Target, a peptidylprolyl isomerase from a Pseudobdellovibrionaceae bacterium: MNQPFKVFHILVKHEYEAQDVIKKIHEGMSFTQAAIKFSTCSSARDGGALGSYKPGRFVETFDEAVTVMPMDTISPPIRTQFGFHIILKK

Starting binder, a nanobody numbered sequentially along its chain: QVQLQESGGGLVQPGGSLRLSCAASGDTLLLLGYGWYRQSPGKQRELVATISNHGSTKHVYSVKGRFTISRENAKNAWYLQMNSLKPEDTGVYYCHAESLLAVSSWGQGTQVTVSS

Folding the sequences together gives this model.
Amino acid sequence: MNQPFKVFHILVKHEYEAQDVIKKIHEGMSFTQAAIKFSTCSSARDGGALGSYKPGRFVETFDEAVTVMPMDTISPPIRTQFGFHIILKK
Amino acid sequence: QVQLQESGGGLVQPGGSLRLSCAASGDTLLLLGYGWYRQSPGKQRELVATISNHGSTKHVYSVKGRFTISRENAKNAWYLQMNSLKPEDTGVYYCHAESLLAVSSWGQGTQVTVSS
């Protein structure tokens, strides 16, 4: 974990919505476009940007997903108390 | 860091209404949950109402039908409309915000007094 990286996400209410968004990204929609169009988080305006990763910054469930995923990939739907997240690590 | 500021408290007679406002500043793009809590004299701070970034609301039973939480997405602000106020509603009201950050944020509180 010595490389700095930035975290992005798309938040939707239901898992099926997250699966639909993942499908659209795999079909060619950019993560930024998907965040603007589908995310219910205010970060949607900035393409889902959450800033730089730092240990302890994010709630446990989200942090665990981010730390295990590869760079430049999107996560499967990750559930938190806020809904379902699709995470991008850059 | 997120800073929260309440407004709209005051003195009101039973049966009256007040509207509380919470304004957020700072890292507001990370906020995902929004709430109001209150602390009555001699009691612990308790939840009053919450609203999610998806628009889902919850109200504690004692205020259901009288209080309505709402949120303005574009303004980083949320509100508590308090109708049919009772002396039992007297207390300090705090806004609260939750986010993906490991810490949450509280306002400083605004006094609501319901008295004849």
């Amino acid at each position: 974990m010595n490389q700095p990286f930035k975290v992005f996400h798309i938040l939707v209410k239901h898992e099926y919505e997250a699966q639909d968004v993942i499908k659209k990204i795999h079909e060619g929609m950019s993560f930024t476009q998907a965040a603007i169009k589908f995310s219910t988080c205010s970060s949607a305006r900035d393409g889902g940007a959450l800033g730089s990763y730092k240990p302890g910054r994010f709630v446990e469930t989200f942090d665990e997903a981010v730390t295990v995923m590869p760079m430049d990939t999107i996560s499967p739907p990750i559930r938190t108390q806020f809904g379902f997240h699709i995470i991008l690590k850059k | 860091q997120v800073q929260l500021q309440e407004s709209g408290g005051g003195l009101v007679q039973p049966g009256g209404s007040l509207r509380l406002s919470c304004a957020a500043s700072g890292d507001t793009l990370l906020l995902l949950g929004y709430g109001w809590y209150r602390q009555s004299p001699g009691k612990q701070r308790e939840l009053v109402a919450t609203i999610s970034n998806h628009g889902s609301t919850k109200h504690v039973y004692s205020v259901k039908g009288r209080f309505t939480i709402s949120r303005e997405n574009a303004k980083n602000a949320w509100y508590l409309q308090m109708n049919s106020l009772k002396p039992e509603d007297t207390g300090v009201y705090y806004c609260h915000a939750e986010s993906l950050l490991a810490v949450s944020s509280w306002g400083q509180g605004t006094q609501v007094t319901v008295s004849s």

The site comprised a nonpolar target surface (L11, L50, F58, F62, F82), bordered by K13, the T40–S43 stretch and the G56–V59 loop. The binder initially met it with L29, L30 and L32 in CDR1, N53, H54 and S56 in CDR2, and E98, L100, L101 and A102 in CDR3. All structures and outcomes here were computed, and no affinity was measured. Each trial edited the parent, meaning the best design so far.

Trial 1. With G33->L + A102->R, predicted binding went up. In CDR1, L33 packed on target F82, which glycine had only grazed. In CDR3, R102 traded alanine's backbone hydrogen bond to target R57 for bonds to the G56 and F58 backbone, and packed on G56 and V59. Binder L29 lost its backbone bond to target S43. Either edit could have supplied the gain, and both were kept.

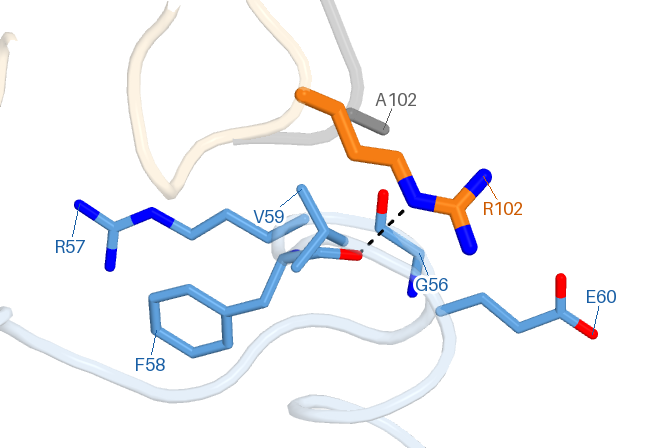
A102->R beside target G56–E60, with the old side chain gray, the new one orange and target residues blue. Only one of the repeated predictions is pictured each time, with dashes for its possible hydrogen bonds; the discussion ignores those that don't recur across predictions.

Trial 2. L30->V + L32->V + L100->G, predicted call: far worse. No reliable pose emerged. Binder L30 had covered target L50, L32 had met L11, C41 and F82, and L100 had nestled among L50, F58, F62, F82 and H85. Shrinking all three probably removed too much nonpolar packing.

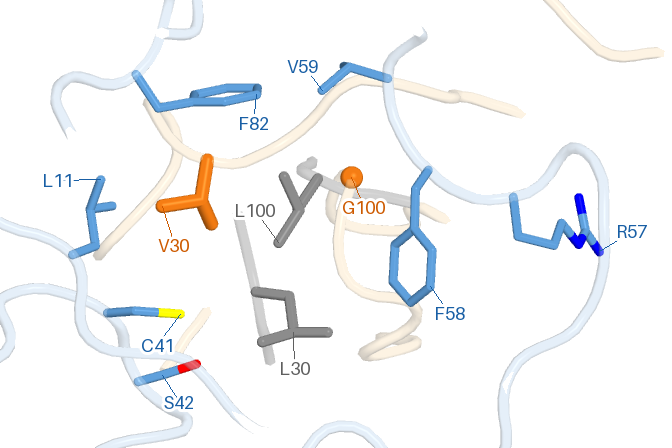
L100->G and L30->V with target L11, C41, F58 and F82.

Trial 3. Relative to the parent, L33->Y + L100->Y + R102->Q seemed to disfavor complex formation in the model. The binder's placement became uncertain. Tyrosine's ring and hydroxyl may have suited the leucine sites poorly, while glutamine offered less reach than arginine toward the target loop.

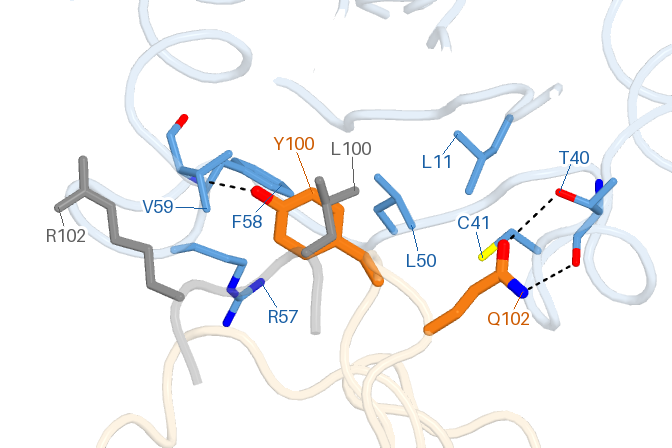
L100->Y and R102->Q with target L50 and R57–V59.

Trial 4. In silico, L33->G + N53->D + R102->A lowered expected affinity sharply. The pose was unresolved. This undid trial 1 and put a charge in CDR2 where N53 had hydrogen-bonded to target T40. Aspartate cannot donate a side-chain hydrogen bond, which may have added to the cost.

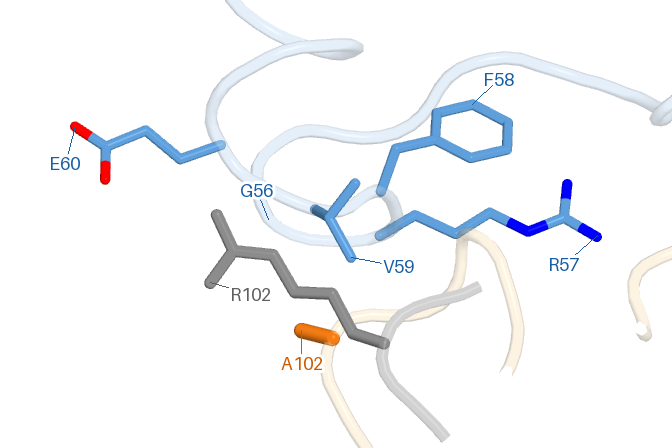
R102->A beside target G56–E60.

Trial 5. Scored L32->W + N53->W. Predicted verdict: a large loss. The model could not place the binder confidently. Tryptophan may have been too bulky for L32's place against target L11, C41 and F82, or for N53's polar contact with T40.

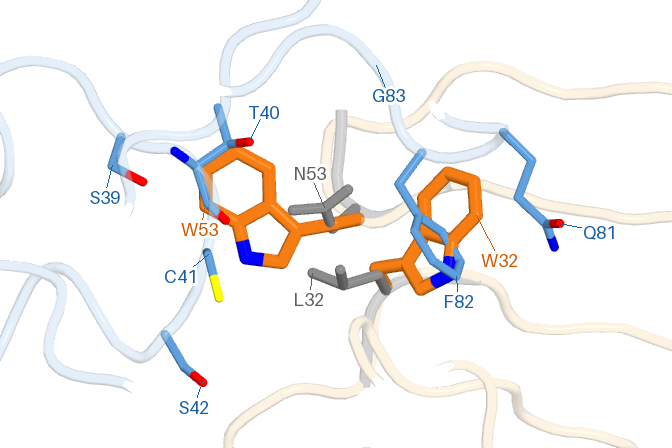
N53->W and L32->W laid onto the parent's pose, near target T40, C41 and F82.

Trial 6. With L29->T + L100->P + L101->I, predicted binding fell steeply. There was no dependable pose. Binder L29 had rested on target S42, and L101 on R57 and F58. Proline lacks a backbone NH and could have disrupted L100's bond to target V59, though the other edits may have contributed.

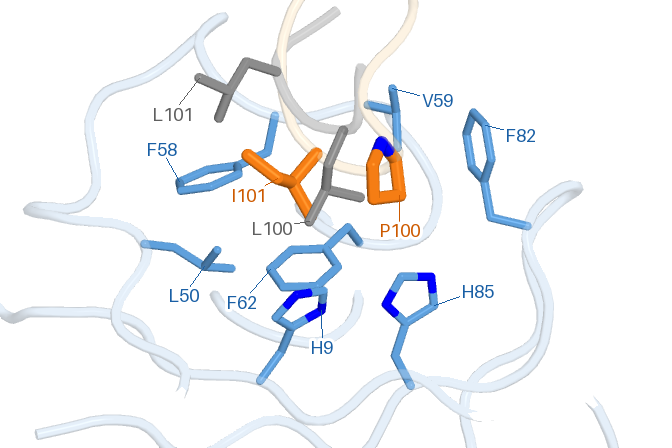
L100->P and L101->I with target L50, F58, V59 and F62.

Trial 7. N53->S + L100->F, predicted call: much worse. The complex was again poorly defined. Serine shortened the side chain facing target T40, while phenylalanine put a rigid ring into L100's pocket. A shape mismatch there was plausible but untested alone.

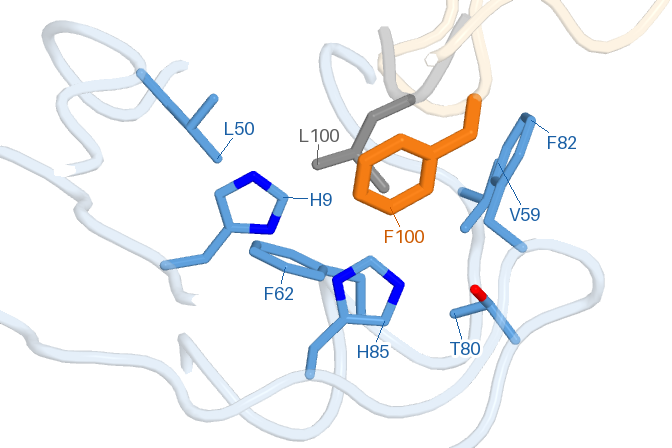
L100->F among target L50, F62, F82 and H85.

Trial 8. Against the parent, L32->H + H54->Y + R102->A appeared to strongly disfavor the modelled complex. No trustworthy pose remained. The edits made a nonpolar contact polar, removed arginine's reach, and enlarged binder H54, which had packed on target L11–K13 and hydrogen-bonded to T40 and the F82 backbone. Their costs could not be separated.

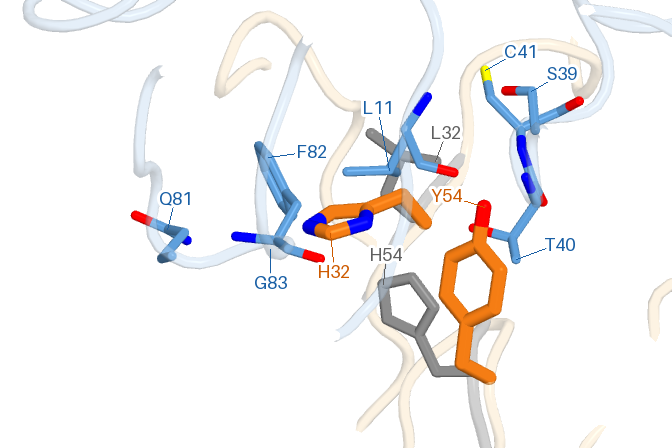
H54->Y and L32->H laid onto the parent's pose, near target L11, T40 and F82.

Trial 9. In silico, H54->D lowered expected affinity. Aspartate gave up histidine's packing and hydrogen bonds and only brushed target K13, despite their opposite charges. Binder N53 lost its bond to the T40 backbone, while R102 gained one to target R57. In this parent, the shorter residue apparently could not replace the ring's contacts.

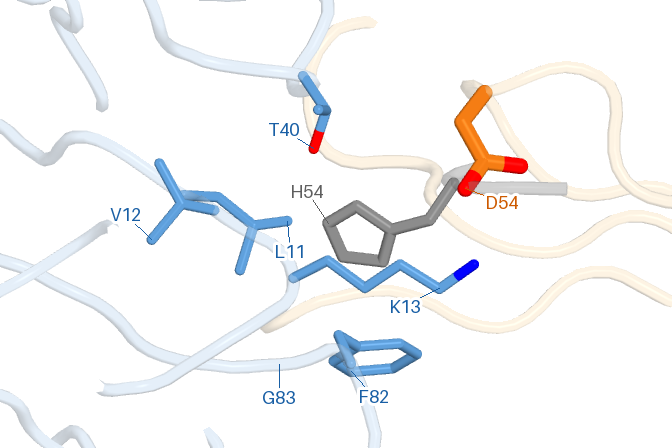
H54->D with target L11–K13, T40 and F82.

Trial 10. Scored L29->F + L101->E. Predicted verdict: a gain. F29 extended leucine's packing from target S42 to S43. E101 still lay against target R57 and F58 and added a salt bridge to R57. Binder R102 gained a backbone bond to R57, and L100 lost contact with target H85. Broader packing and charge pairing may both have helped, and both edits entered the parent.

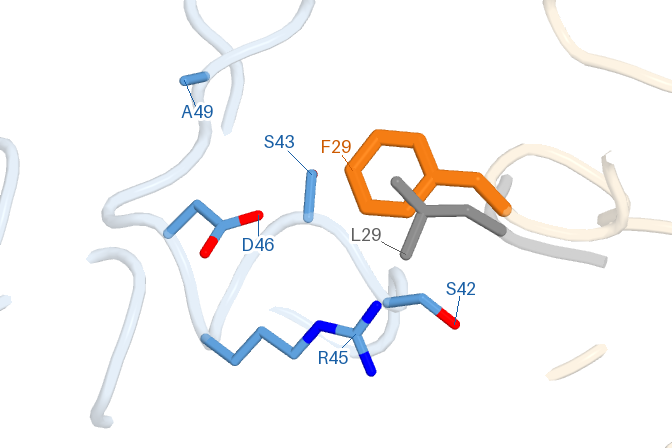
L29->F beside target S42, S43, R45 and D46.

Trial 11. With H54->D + E101->W + R102->Q, predicted binding went down. W101 preserved the packing but not the salt bridge. Q102 kept a bond to the target F58 backbone but lost the one to R57. D54 packed on target K13 and T40 without histidine's hydrogen bonds. Binder F29 also left target S42, and N53 lost a bond to T40. The lost polar contacts probably added up.

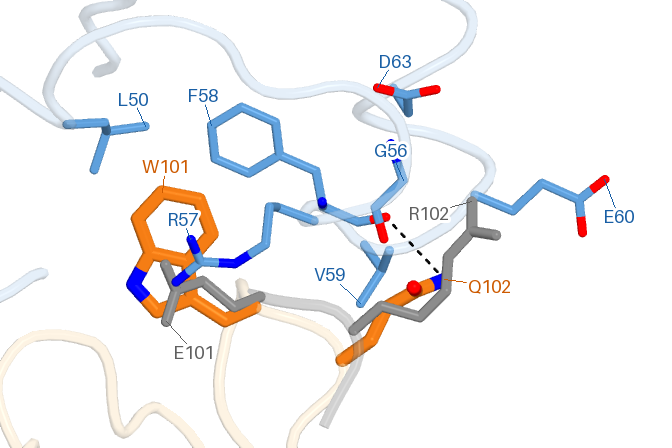
R102->Q and E101->W along target G56–E60.

Trial 12. S99->F + L100->T, predicted call: far worse. No clear pose was found. Binder S99 had only skimmed target V59 and F82, so a ring there may have crowded CDR3, while small, polar threonine probably underfilled L100's pocket.

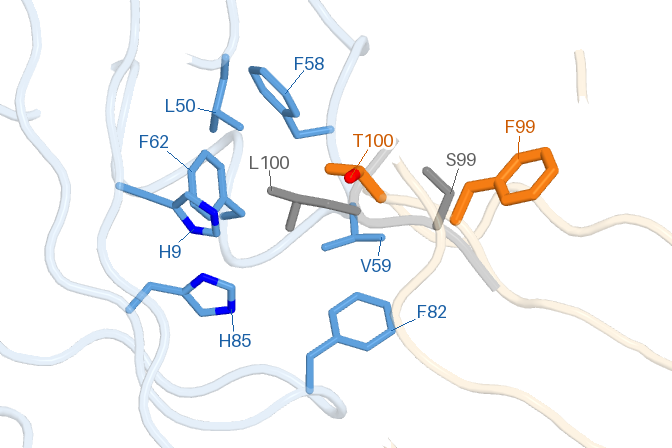
L100->T and S99->F laid onto the parent's pose, near target F58, V59, F62 and F82.

Trial 13. Relative to the parent, S52->L seemed to favor complex formation in the model. Serine had made no lasting contact, whereas leucine brought CDR2 onto target F82. Binder R102 regained its bond to target G56, although N53 lost a bond to T40 and H54 left L11 and V12. Covering more of the aromatic ring apparently outweighed those losses, and L52 was kept.

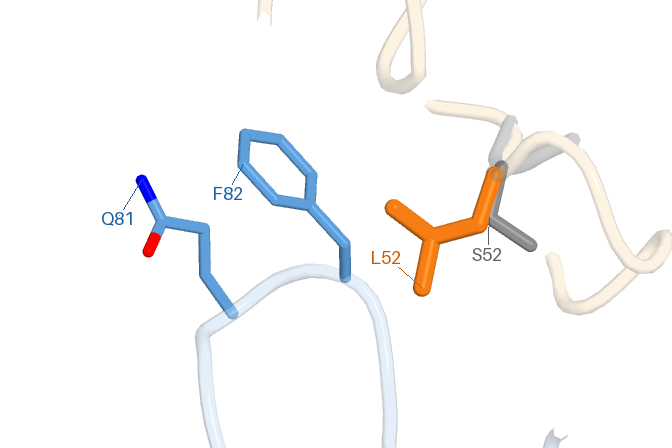
S52->L beside target Q81 and F82.

Trial 14. In silico, S56->Q + E101->R cut expected affinity sharply. Q56 lost serine's faint contact with target K13. R101 reached the target L50 backbone and still packed on F58, but replaced the salt bridge with a positive charge near R57. Binder R102 lost its bond to target G56. Repulsion was the likeliest cause, though it was not isolated.

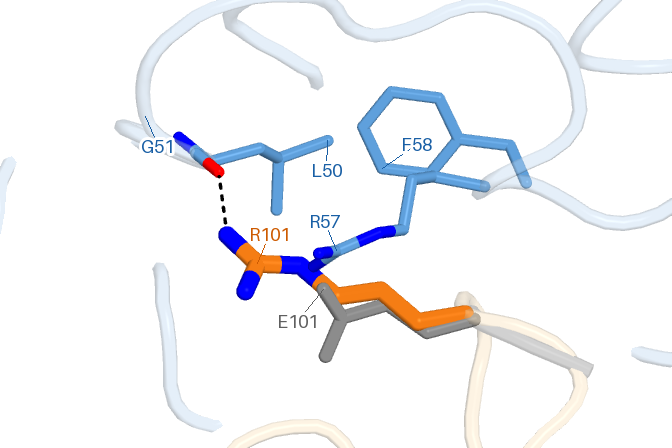
E101->R with target L50, R57 and F58.

Trial 15. Scored R102->V. Predicted verdict: a large loss. Valine packed on target F58 and made a backbone bond to R57, but lost arginine's bonds to the G56 and F58 backbone and its packing on V59. A short nonpolar side chain seemed unable to serve this loop as well.

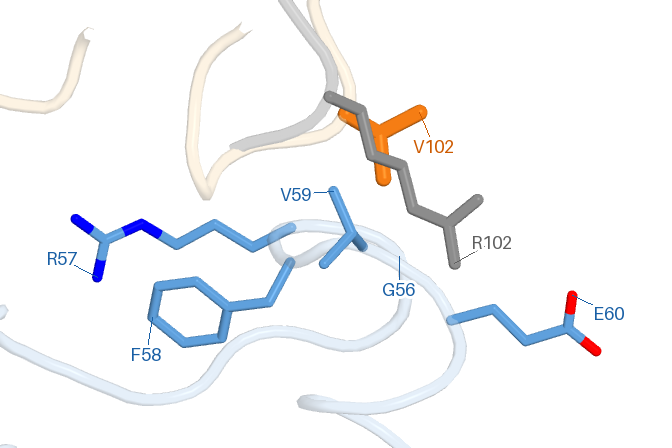
R102->V beside target G56–E60.

Trial 16. With N53->S + H54->D + K58->N, predicted binding rose. S53 kept the bond to the target T40 backbone and added one to its side chain. D54 retained packing on target K13 and T40 but lost the bond to F82, and binder S56 now packed on K13. Binder position 58 made no stable contact before or after. D54 had hurt alone in trial 9, so its effect probably depended on neighbors such as L52 and S53, or the other edits offset it. All three were carried forward.

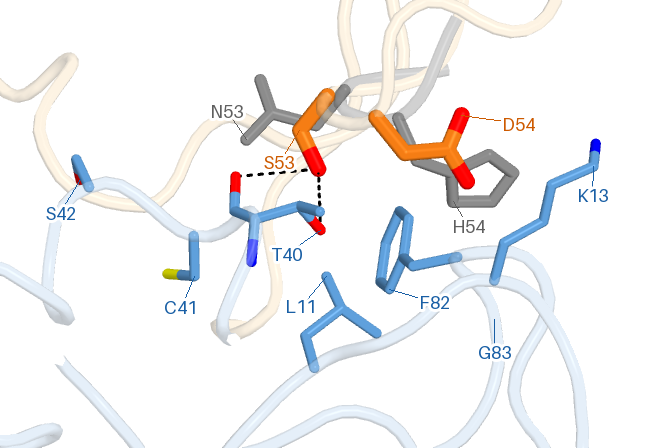
H54->D and N53->S with target K13, T40 and F82.

Trial 17. R102->N, predicted call: far worse. Asparagine only packed on target V59, losing both bonds to the loop backbone and the packing on F58. Together with the valine result, this suggested that arginine's length mattered as well as its hydrogen-bond donors.

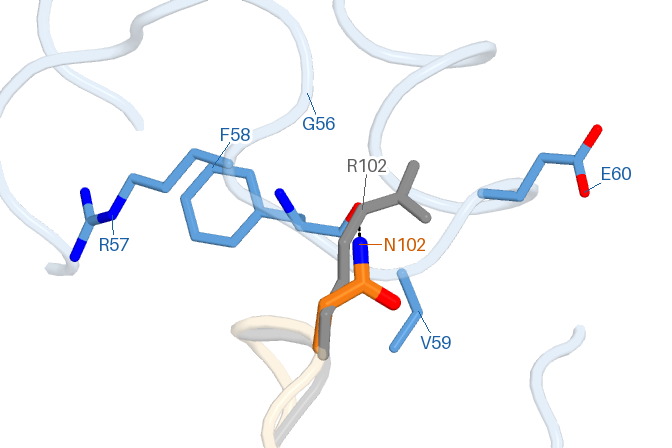
R102->N beside target G56–E60.

The best design came from trial 16 and carried L29->F + G33->L + S52->L + N53->S + H54->D + K58->N + L101->E + A102->R. It was predicted to bind far better than the start, with a confidently modelled interface.

Final binder: QVQLQESGGGLVQPGGSLRLSCAASGDTFLLLLYGWYRQSPGKQRELVATILSDGSTNHVYSVKGRFTISRENAKNAWYLQMNSLKPEDTGVYYCHAESLERVSSWGQGTQVTVSS

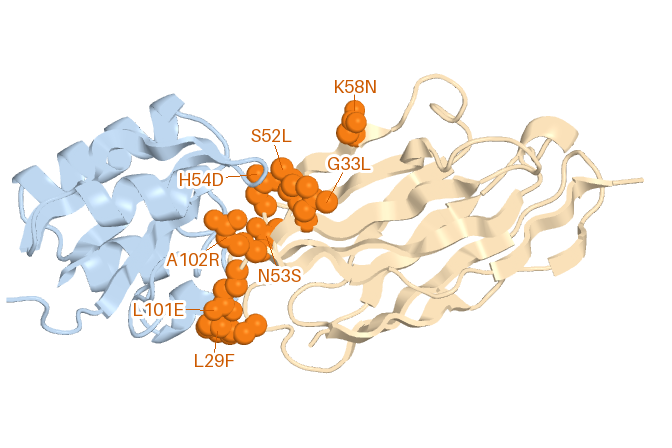
The whole final complex, target pale blue and binder pale orange, with side chains that differ from the start as orange spheres.

For this target, the predictions favored a leucine-rich center. Binder L100 filled the pocket of target L50, F58, F62 and F82, L30 covered L50, and L32, L33 and L52 gathered around F82. At the rim, they favored an acid at binder 101 facing target R57 and arginine at 102 reaching the G56 and F58 backbone. The best design also had F29 on target S42 and S43, and small polar residues at binder 53, 54 and 56 against target T40 and K13, though these were not shown to help individually.

The predictions disfavored shorter residues in place of R102, a positive charge at 101, and aspartate at 54 without accompanying changes. Every variant replacing L32 or L100 also fared worse, whether the substitute was smaller, aromatic or polar, although each carried other edits too.